The target is a beta-microseminoprotein-like protein from Comatulida, possibly a single domain of it: MQPLIHIFFLLSVAEFTTSSNCWFSKGPCVNGKKEYRVGGRWRVRYDDHCEDCTCVKSGFACCPIPYPVDIPKSCAAIFDDKKCKYHVVRRDKPCIPCSRPVSYIG

The starting binder is a nanobody, numbered sequentially rather than by an antibody scheme: EVQLVESGGGLVQPGGSLRLSCAASDYISSFRSMGWYRQAPGKGREFVAAIIGGGLPLYADSVKGRFTISRDNSKNTVYLQMNSLRAEDTAVYYCAARRFSAGPEYYWGQGTQVTVSS

Folding the sequences together gives this model.
């Protein structure tokens, strides 16, 4: 395993998202009962977002997948937890995609 | 430890409205996600709506267009405005929250009953 590569990837991800939403846990790299070695990656699924986690020497870091920000009041976000994707749609007609560009963070 | 206290449940006729409140014992701006789940008798707990990140509202398909989630940071409270209520909306509604810094664990309220009688 290349600790420099894994540290570099983690630092790159953390630098892109340091202002936002990553969190870190000291201790063993676990997701429920499953244990990971340094460099292991896994995804945690919630009903309203997903996180990508990476095991490093001192613990693991989890960052949210990119999510929409600054959406117009005329639009709303719907989350597909099976695909870990957001769909930004018109609030008055949710079957129609939002007509304005939407920015993502992450 | 965070405490979540729901209020605003009750009995309402089909087509009616209710507004649920969830007051938190800590600043709600510290939560990655705060929102609502519901559980009807004999069914699993189902996602309803949440506010994530810096204030993005999200909805389940079954309630979009009828329910509106909002928050008031000064009162540490999240609201669920429920309009055009149907019998299928009958459930215990639970407030749920997850912190930015605490990992994957949810805090849960004790629930408030919503009954839509036809």
């Amino acid at each position: 395993m290349q600790p420099l590569i894994h540290i570099f990837f983690l630092l790159s991800v953390a630098e892109f998202t340091t202002s936002s939403n990553c969190w870190f846990s000291k201790g063993p790299c676990v997701n429920g009962k499953k244990e990971y070695r340094v460099g292991g990656r896994w995804r945690v699924r919630y009903d309203d977002h997903c996180e990508d986690c990476t095991c490093v020497k001192s613990g693991f870091a989890c960052c949210p997948i990119p999510y929409p920000v600054d959406i117009p009041k005329s639009c709303a976000a719907i989350f597909d937890d099976k695909k870990c994707k957001y769909h930004v749609v018109r609030r008055d007609k949710p079957c129609i995609p939002c007509s304005r560009p939407v920015s993502y963070i992450g | 430890e965070v405490q979540l206290v729901e209020s605003g449940g009750g009995l309402v006729q089909p087509g009616g409205s209710l507004r649920l409140s969830c007051a938190a014992s800590d600043y709600i701006s510290s939560f990655r996600s705060m929102g609502w789940y519901r559980q009807a008798p004999g069914k699993g707990r189902e996602f309803v709506a949440a506010i994530i990140g810096g204030g993005l509202p999200l909805y389940a398909d079954s309630v979009k267009g009828r329910f509106t989630i909002s928050r008031d940071n000064s009162k540490n409270t999240v609201y669920l405005q429920m309009n055009s209520l149907r019998a299928e909306d009958t459930a215990v509604y639970y407030c749920a929250a997850r912190r930015f810094s605490a990992g994957p664990e949810y805090y849960w309220g004790q629930g408030t009953q919503v009954t839509v009688s036809s």

All structures and outcomes here come from comparing computed predictions, not from measurement.

Which is predicted to bind more strongly, the starting nanobody or its L56F variant? The starting nanobody, which remains the template, the best design so far. The replacement puts an aromatic ring in CDR2, but neither version settles reliably on the target, so contacts cannot explain the loss.

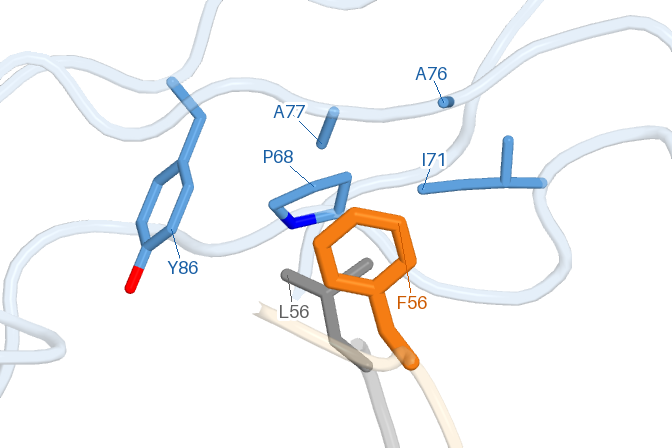
L56F near target Pro68, Ile71 and Tyr86, with the old side chain gray, the new one orange and target residues blue. Dashes in these pictures mark polar contacts in a single prediction; the description keeps to bonds found in a majority of the models.

Is L56M, at the same position, a predicted improvement? No, it is a step backward. Methionine is hydrophobic like leucine but unbranched and more flexible. With the binding mode still uncertain, the cause is unclear, and Leu56 stays.

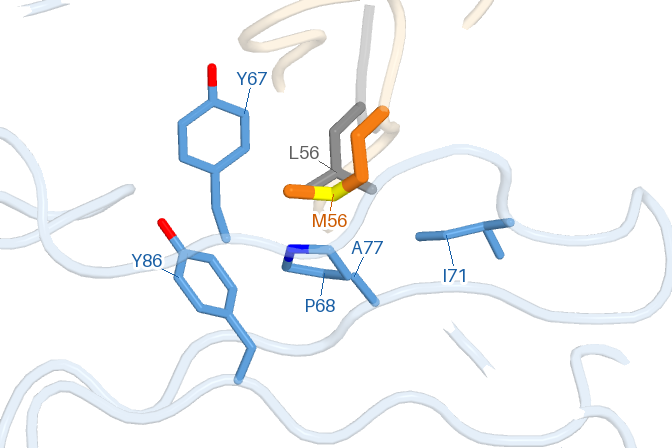
L56M beside target Tyr67, Pro68 and Tyr86.

Would F100Y, in CDR3, likely compromise the binder's hold? Unlikely; the predicted hold stays about the same. Tyrosine adds a hydroxyl to the ring, but neither design has a trustworthy placement, and the template is unchanged.

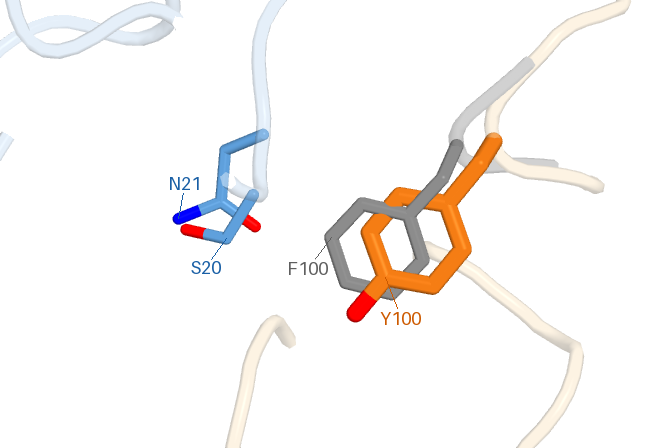
F100Y near target Ser20 and Asn21.

Is R98Y, also in CDR3, expected to keep, gain or lose binding? It is likely to lose binding. A positive charge gives way to a neutral ring, though no dependable interface shows why that matters. Arg98 stays.

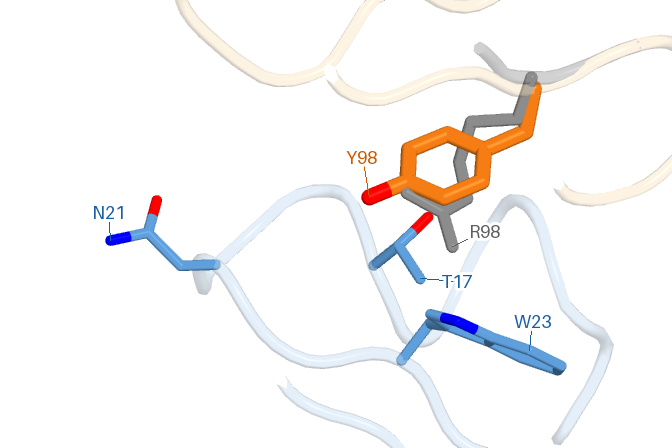
R98Y near target Thr17, Asn21 and Trp23, with the old binder overlaid on the new pose.

How does G53L, in CDR2, rank against the template? It appears far stronger in the prediction, and a well-defined pose emerges. Where glycine had no side chain, Leu53 rests against the target's Asn21, Pro64 and Tyr67. The proline and tyrosine rings suit a hydrophobic partner, so the leucine probably acts as an anchor. This variant becomes the template.

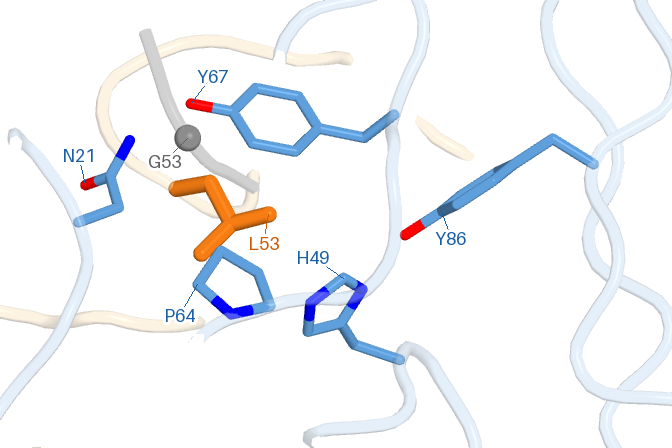
G53L among target Asn21, Pro64 and Tyr67.

Do F100L, S101G and A102L together improve predicted binding? Yes, and all three are carried forward. In CDR3, Leu100 lies against the target's Trp23, as phenylalanine did. Ser101 and Ala102 only grazed that tryptophan; now Gly101 makes a backbone hydrogen bond to target Tyr46, and Leu102 reaches target Trp23, Asn31 and Phe60. Elsewhere, binder Leu53 gains a backbone hydrogen bond to target Asn21, while binder Leu56 leaves target Ile71. Better coverage of the aromatic patch plausibly helps, but no single replacement can claim the credit.

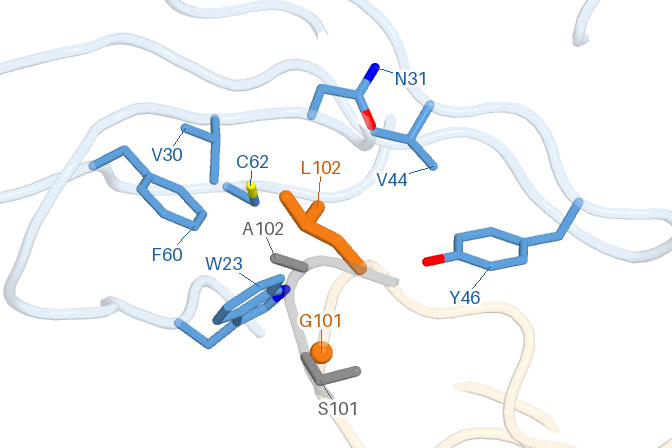
A102L and S101G near target Trp23, Tyr46 and Phe60.

Would L100I weaken the hold? Probably not; the two are computed to be on par. Isoleucine meets the target's Trp23 just as leucine does, suggesting that this contact tolerates different hydrophobic shapes. The template keeps Leu100.

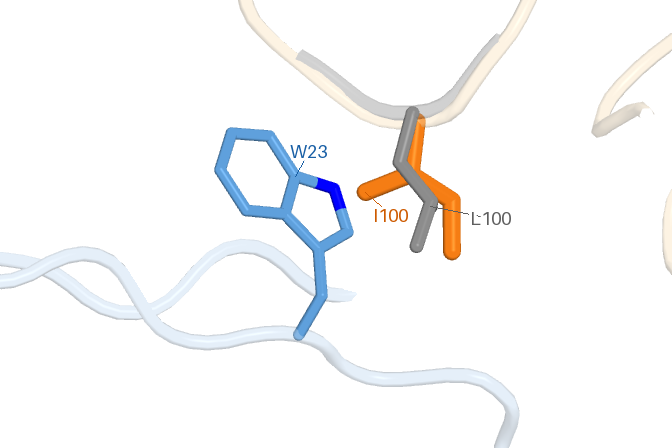
L100I beside target Trp23.

What should L56F, L58K and G101R together do to binding? A large loss is predicted, and the variant has no reliable pose. In the template, Leu56 sits against the target's Tyr67, Pro68 and Tyr86, Leu58 contacts target Asp48, Ala77, Ile78, Phe79 and Tyr86, and Gly101 bonds to target Tyr46. Lysine brings charge to a mostly hydrophobic site, and the other two add bulk. Any could be responsible, and none is kept.

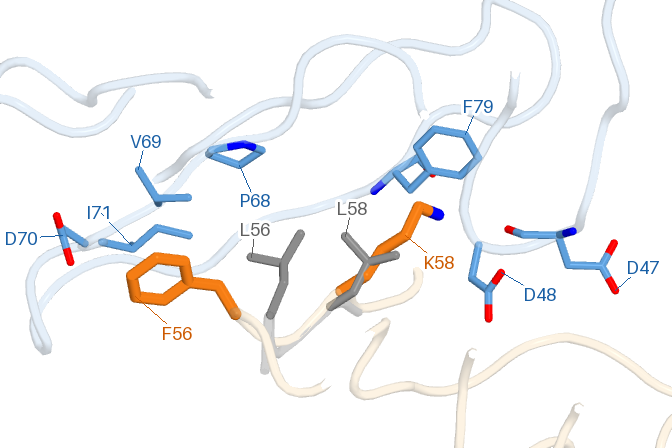
L56F and L58K near target Asp48, Pro68 and Phe79, with the variant overlaid on the earlier pose.

Which should bind more strongly, the template or a variant with P57I, L58K and G101S? The template, by a wide predicted margin. The variant again lacks a settled position. Binder Pro57 only brushed target Ala77, though its rigidity may shape CDR2. Serine at 101 was compatible with a defined pose earlier, so suspicion falls more on the other two replacements, without proof.

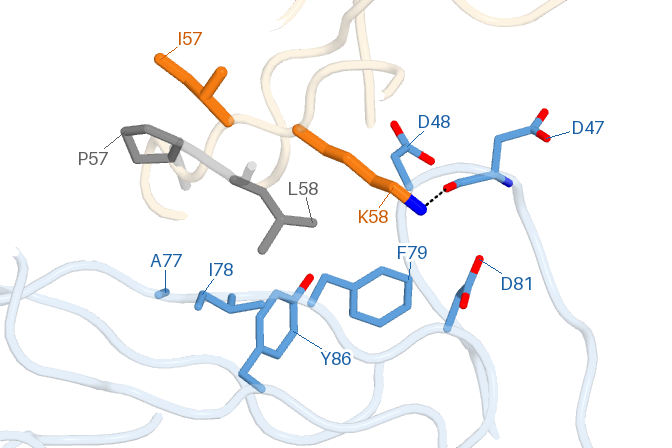
L58K and P57I near target Ala77, Phe79 and Tyr86.

Is R32H, in CDR1, an improvement in the prediction? No, it is a setback. Binder Arg32 forms a salt bridge with target Glu51, and both touches target Asn21 and bonds to its backbone. Histidine instead meets target His49 and Tyr86, hydrogen-bonding to that tyrosine and the Asp48 backbone. Binder Leu100 picks up target Asn21, but the binder's backbone bonds at 53 and 101 disappear, as does its Leu56 contact with target Tyr67. The shorter, mostly neutral histidine apparently cannot match arginine's reach and charge, so Arg32 stays.

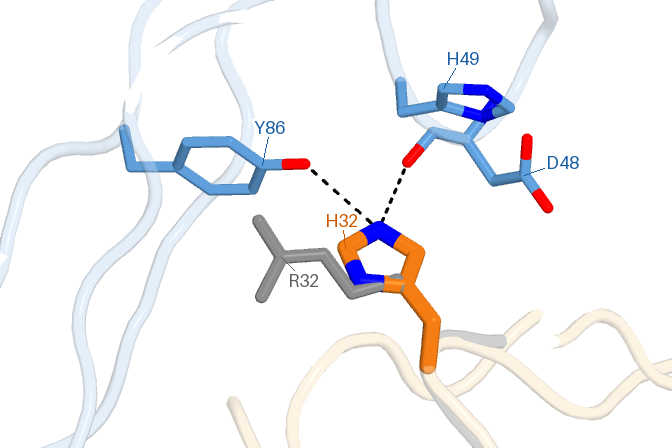
R32H near target Asp48, His49 and Tyr86, with the old binder overlaid on the new pose.

Would the reversal L53G compromise the hold in the present template? Yes, severely, according to the prediction. Glycine scarcely reaches the target's Asn21, giving up leucine's backbone bond there and its packing with target Pro64 and Tyr67. Even the bond from binder Gly101 to target Tyr46 goes. The revised CDR3 apparently still depends on this anchor, and Leu53 stays.

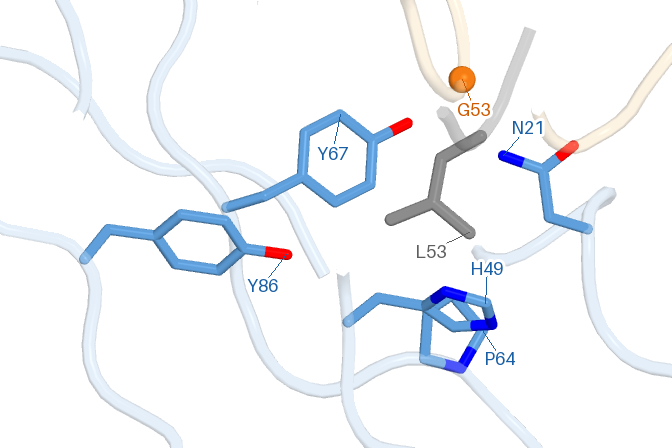
L53G near target Asn21, Pro64 and Tyr67.

Are L53G, L58K and L102S together expected to keep, gain or lose binding? They are likely to lose a great deal. The pose shifts: Gly53 has no lasting contact, and Ser102 retains only a faint touch on target Trp23. Lys58 bonds to the target's Asp47 backbone and contacts Asp47, Asp48 and Phe79, abandoning Ala77, Ile78 and Tyr86.

Binder Arg98 gains hydrogen bonds to target Tyr46 and His49 and a salt bridge with Glu51, while binder Arg32 loses its bridge and hydrogen bond, and Leu56 leaves target Tyr67. The new polar contacts seem not to compensate. Since L53G alone was very costly, the other replacements' shares are unknown. The template stands.

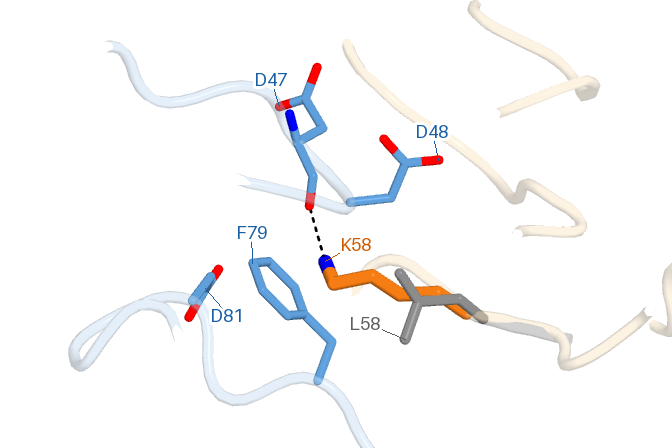
L58K near target Asp47, Asp48 and Phe79, with the old binder overlaid on the new pose.

How does the combination S33L, Y59L and Y106R rank? The template is predicted to be far stronger and is retained; the variant finds no convincing pose. In CDR1, Ser33 donated a hydrogen bond to target Asp48, which leucine's side chain cannot do. In CDR2, Tyr59 lay against target Ala76 and paired backbone to backbone with Ala77 and Phe79. In CDR3, Tyr106 only skimmed target Tyr46 and Asp47. Crowding the aspartate or disturbing the pairing could explain the loss, but the effects cannot be separated.

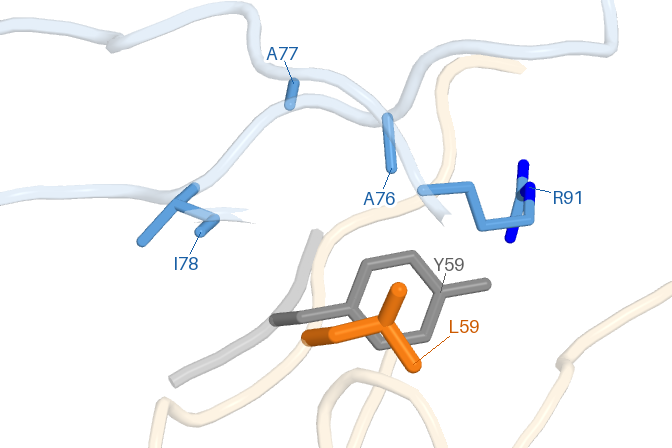
Y59L near target Ala76, Ala77 and Ile78.

Does L53P improve predicted binding? No, it is a large step backward, with no dependable pose. Proline is nonpolar, but it is shorter than leucine, constrains the loop and lacks a backbone NH. It probably cannot reproduce leucine's bond to target Asn21 and reach toward Pro64 and Tyr67. Leu53 remains.

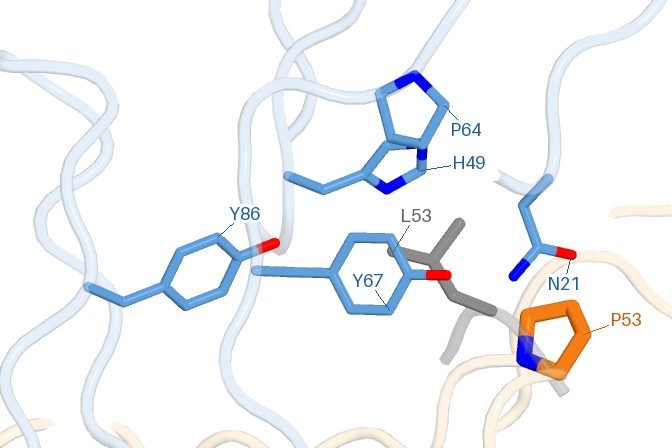
L53P near target Asn21, Pro64 and Tyr67, with the variant overlaid on the earlier pose.

Would L58V loosen the binder's hold? Unlikely; the hold is predicted to tighten. Valine keeps leucine's contacts with target Asp48 and Tyr86 but drops Ala77, Ile78 and Phe79. Meanwhile, binder Ala50 meets target Asp48, binder Ile52 meets target His49, and binder Arg98 hydrogen-bonds to that histidine. The smaller side chain may let its neighbours settle closer. This variant becomes the template.

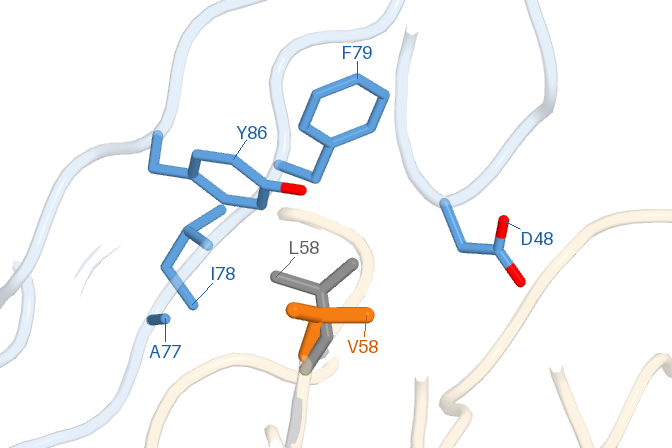
L58V near target Asp48, Phe79 and Tyr86.

Is A50Q, in CDR2, expected to keep, gain or lose binding? It is likely to lose heavily, and the pose becomes uncertain. Binder Ala50 sits directly against target Asp48. Glutamine could in principle hydrogen-bond to an aspartate, but there is probably no room for it, so alanine stays.

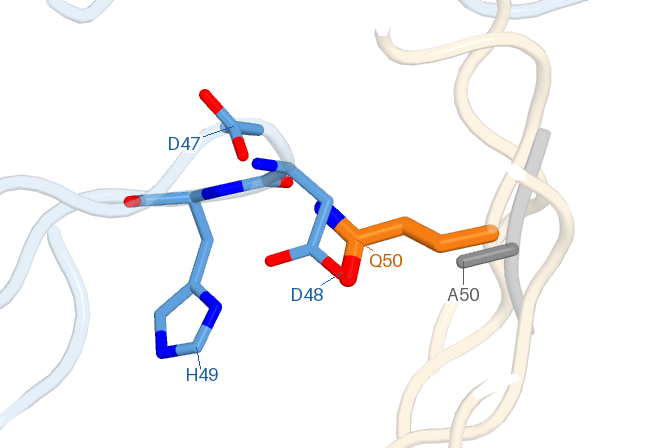
A50Q near target Asp47, Asp48 and His49, with the variant overlaid on the earlier pose.

The best design carries G53L, L58V, F100L, S101G and A102L, and has a confidently modelled interface and far stronger predicted binding than the start: EVQLVESGGGLVQPGGSLRLSCAASDYISSFRSMGWYRQAPGKGREFVAAIILGGLPVYADSVKGRFTISRDNSKNTVYLQMNSLRAEDTAVYYCAARRLGLGPEYYWGQGTQVTVSS

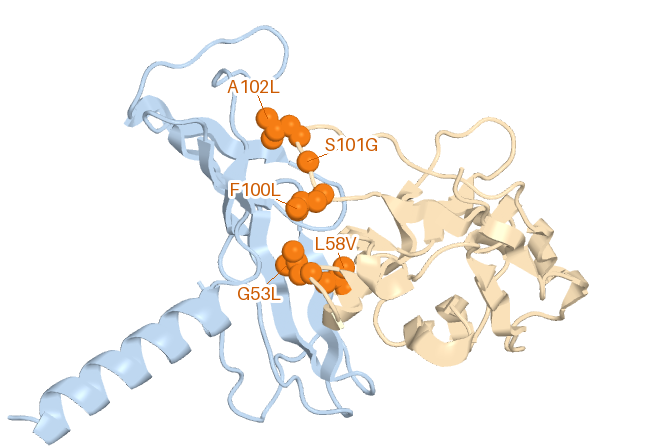
The final complex, with the target pale blue, the binder pale orange and side chains that differ from the start as orange spheres.

What, then, does this target want? The predictions favor hydrophobic side chains on two patches. In CDR2, Leu53 has the clearest support, covering target Asn21, Pro64 and Tyr67, with Leu56 alongside on target Tyr67, Pro68 and Tyr86. In CDR3, leucine or isoleucine at 100 meets target Trp23, while Leu102 covers target Trp23, Val44 and Phe60, and Gly101 bonds to target Tyr46.

Around the target's Asp48, they favor compact binder residues, Ala50 and Val58, with Ser33 supplying a hydrogen bond and Arg98 a salt bridge. Binder Arg32 pairs with target Glu51, and binder Tyr59 joins its backbone to target Ala77 and Phe79. The framework also takes part, notably through Tyr37 and Phe47 against target Asp47, though neither was varied.

The predictions disfavor glycine or proline at binder position 53, histidine at 32 and the larger glutamine at 50. Phenylalanine or methionine at 56 and tyrosine at 98 also did worse, though before any pose was established. Lysine at 58 is suspect, but was only tried alongside other replacements.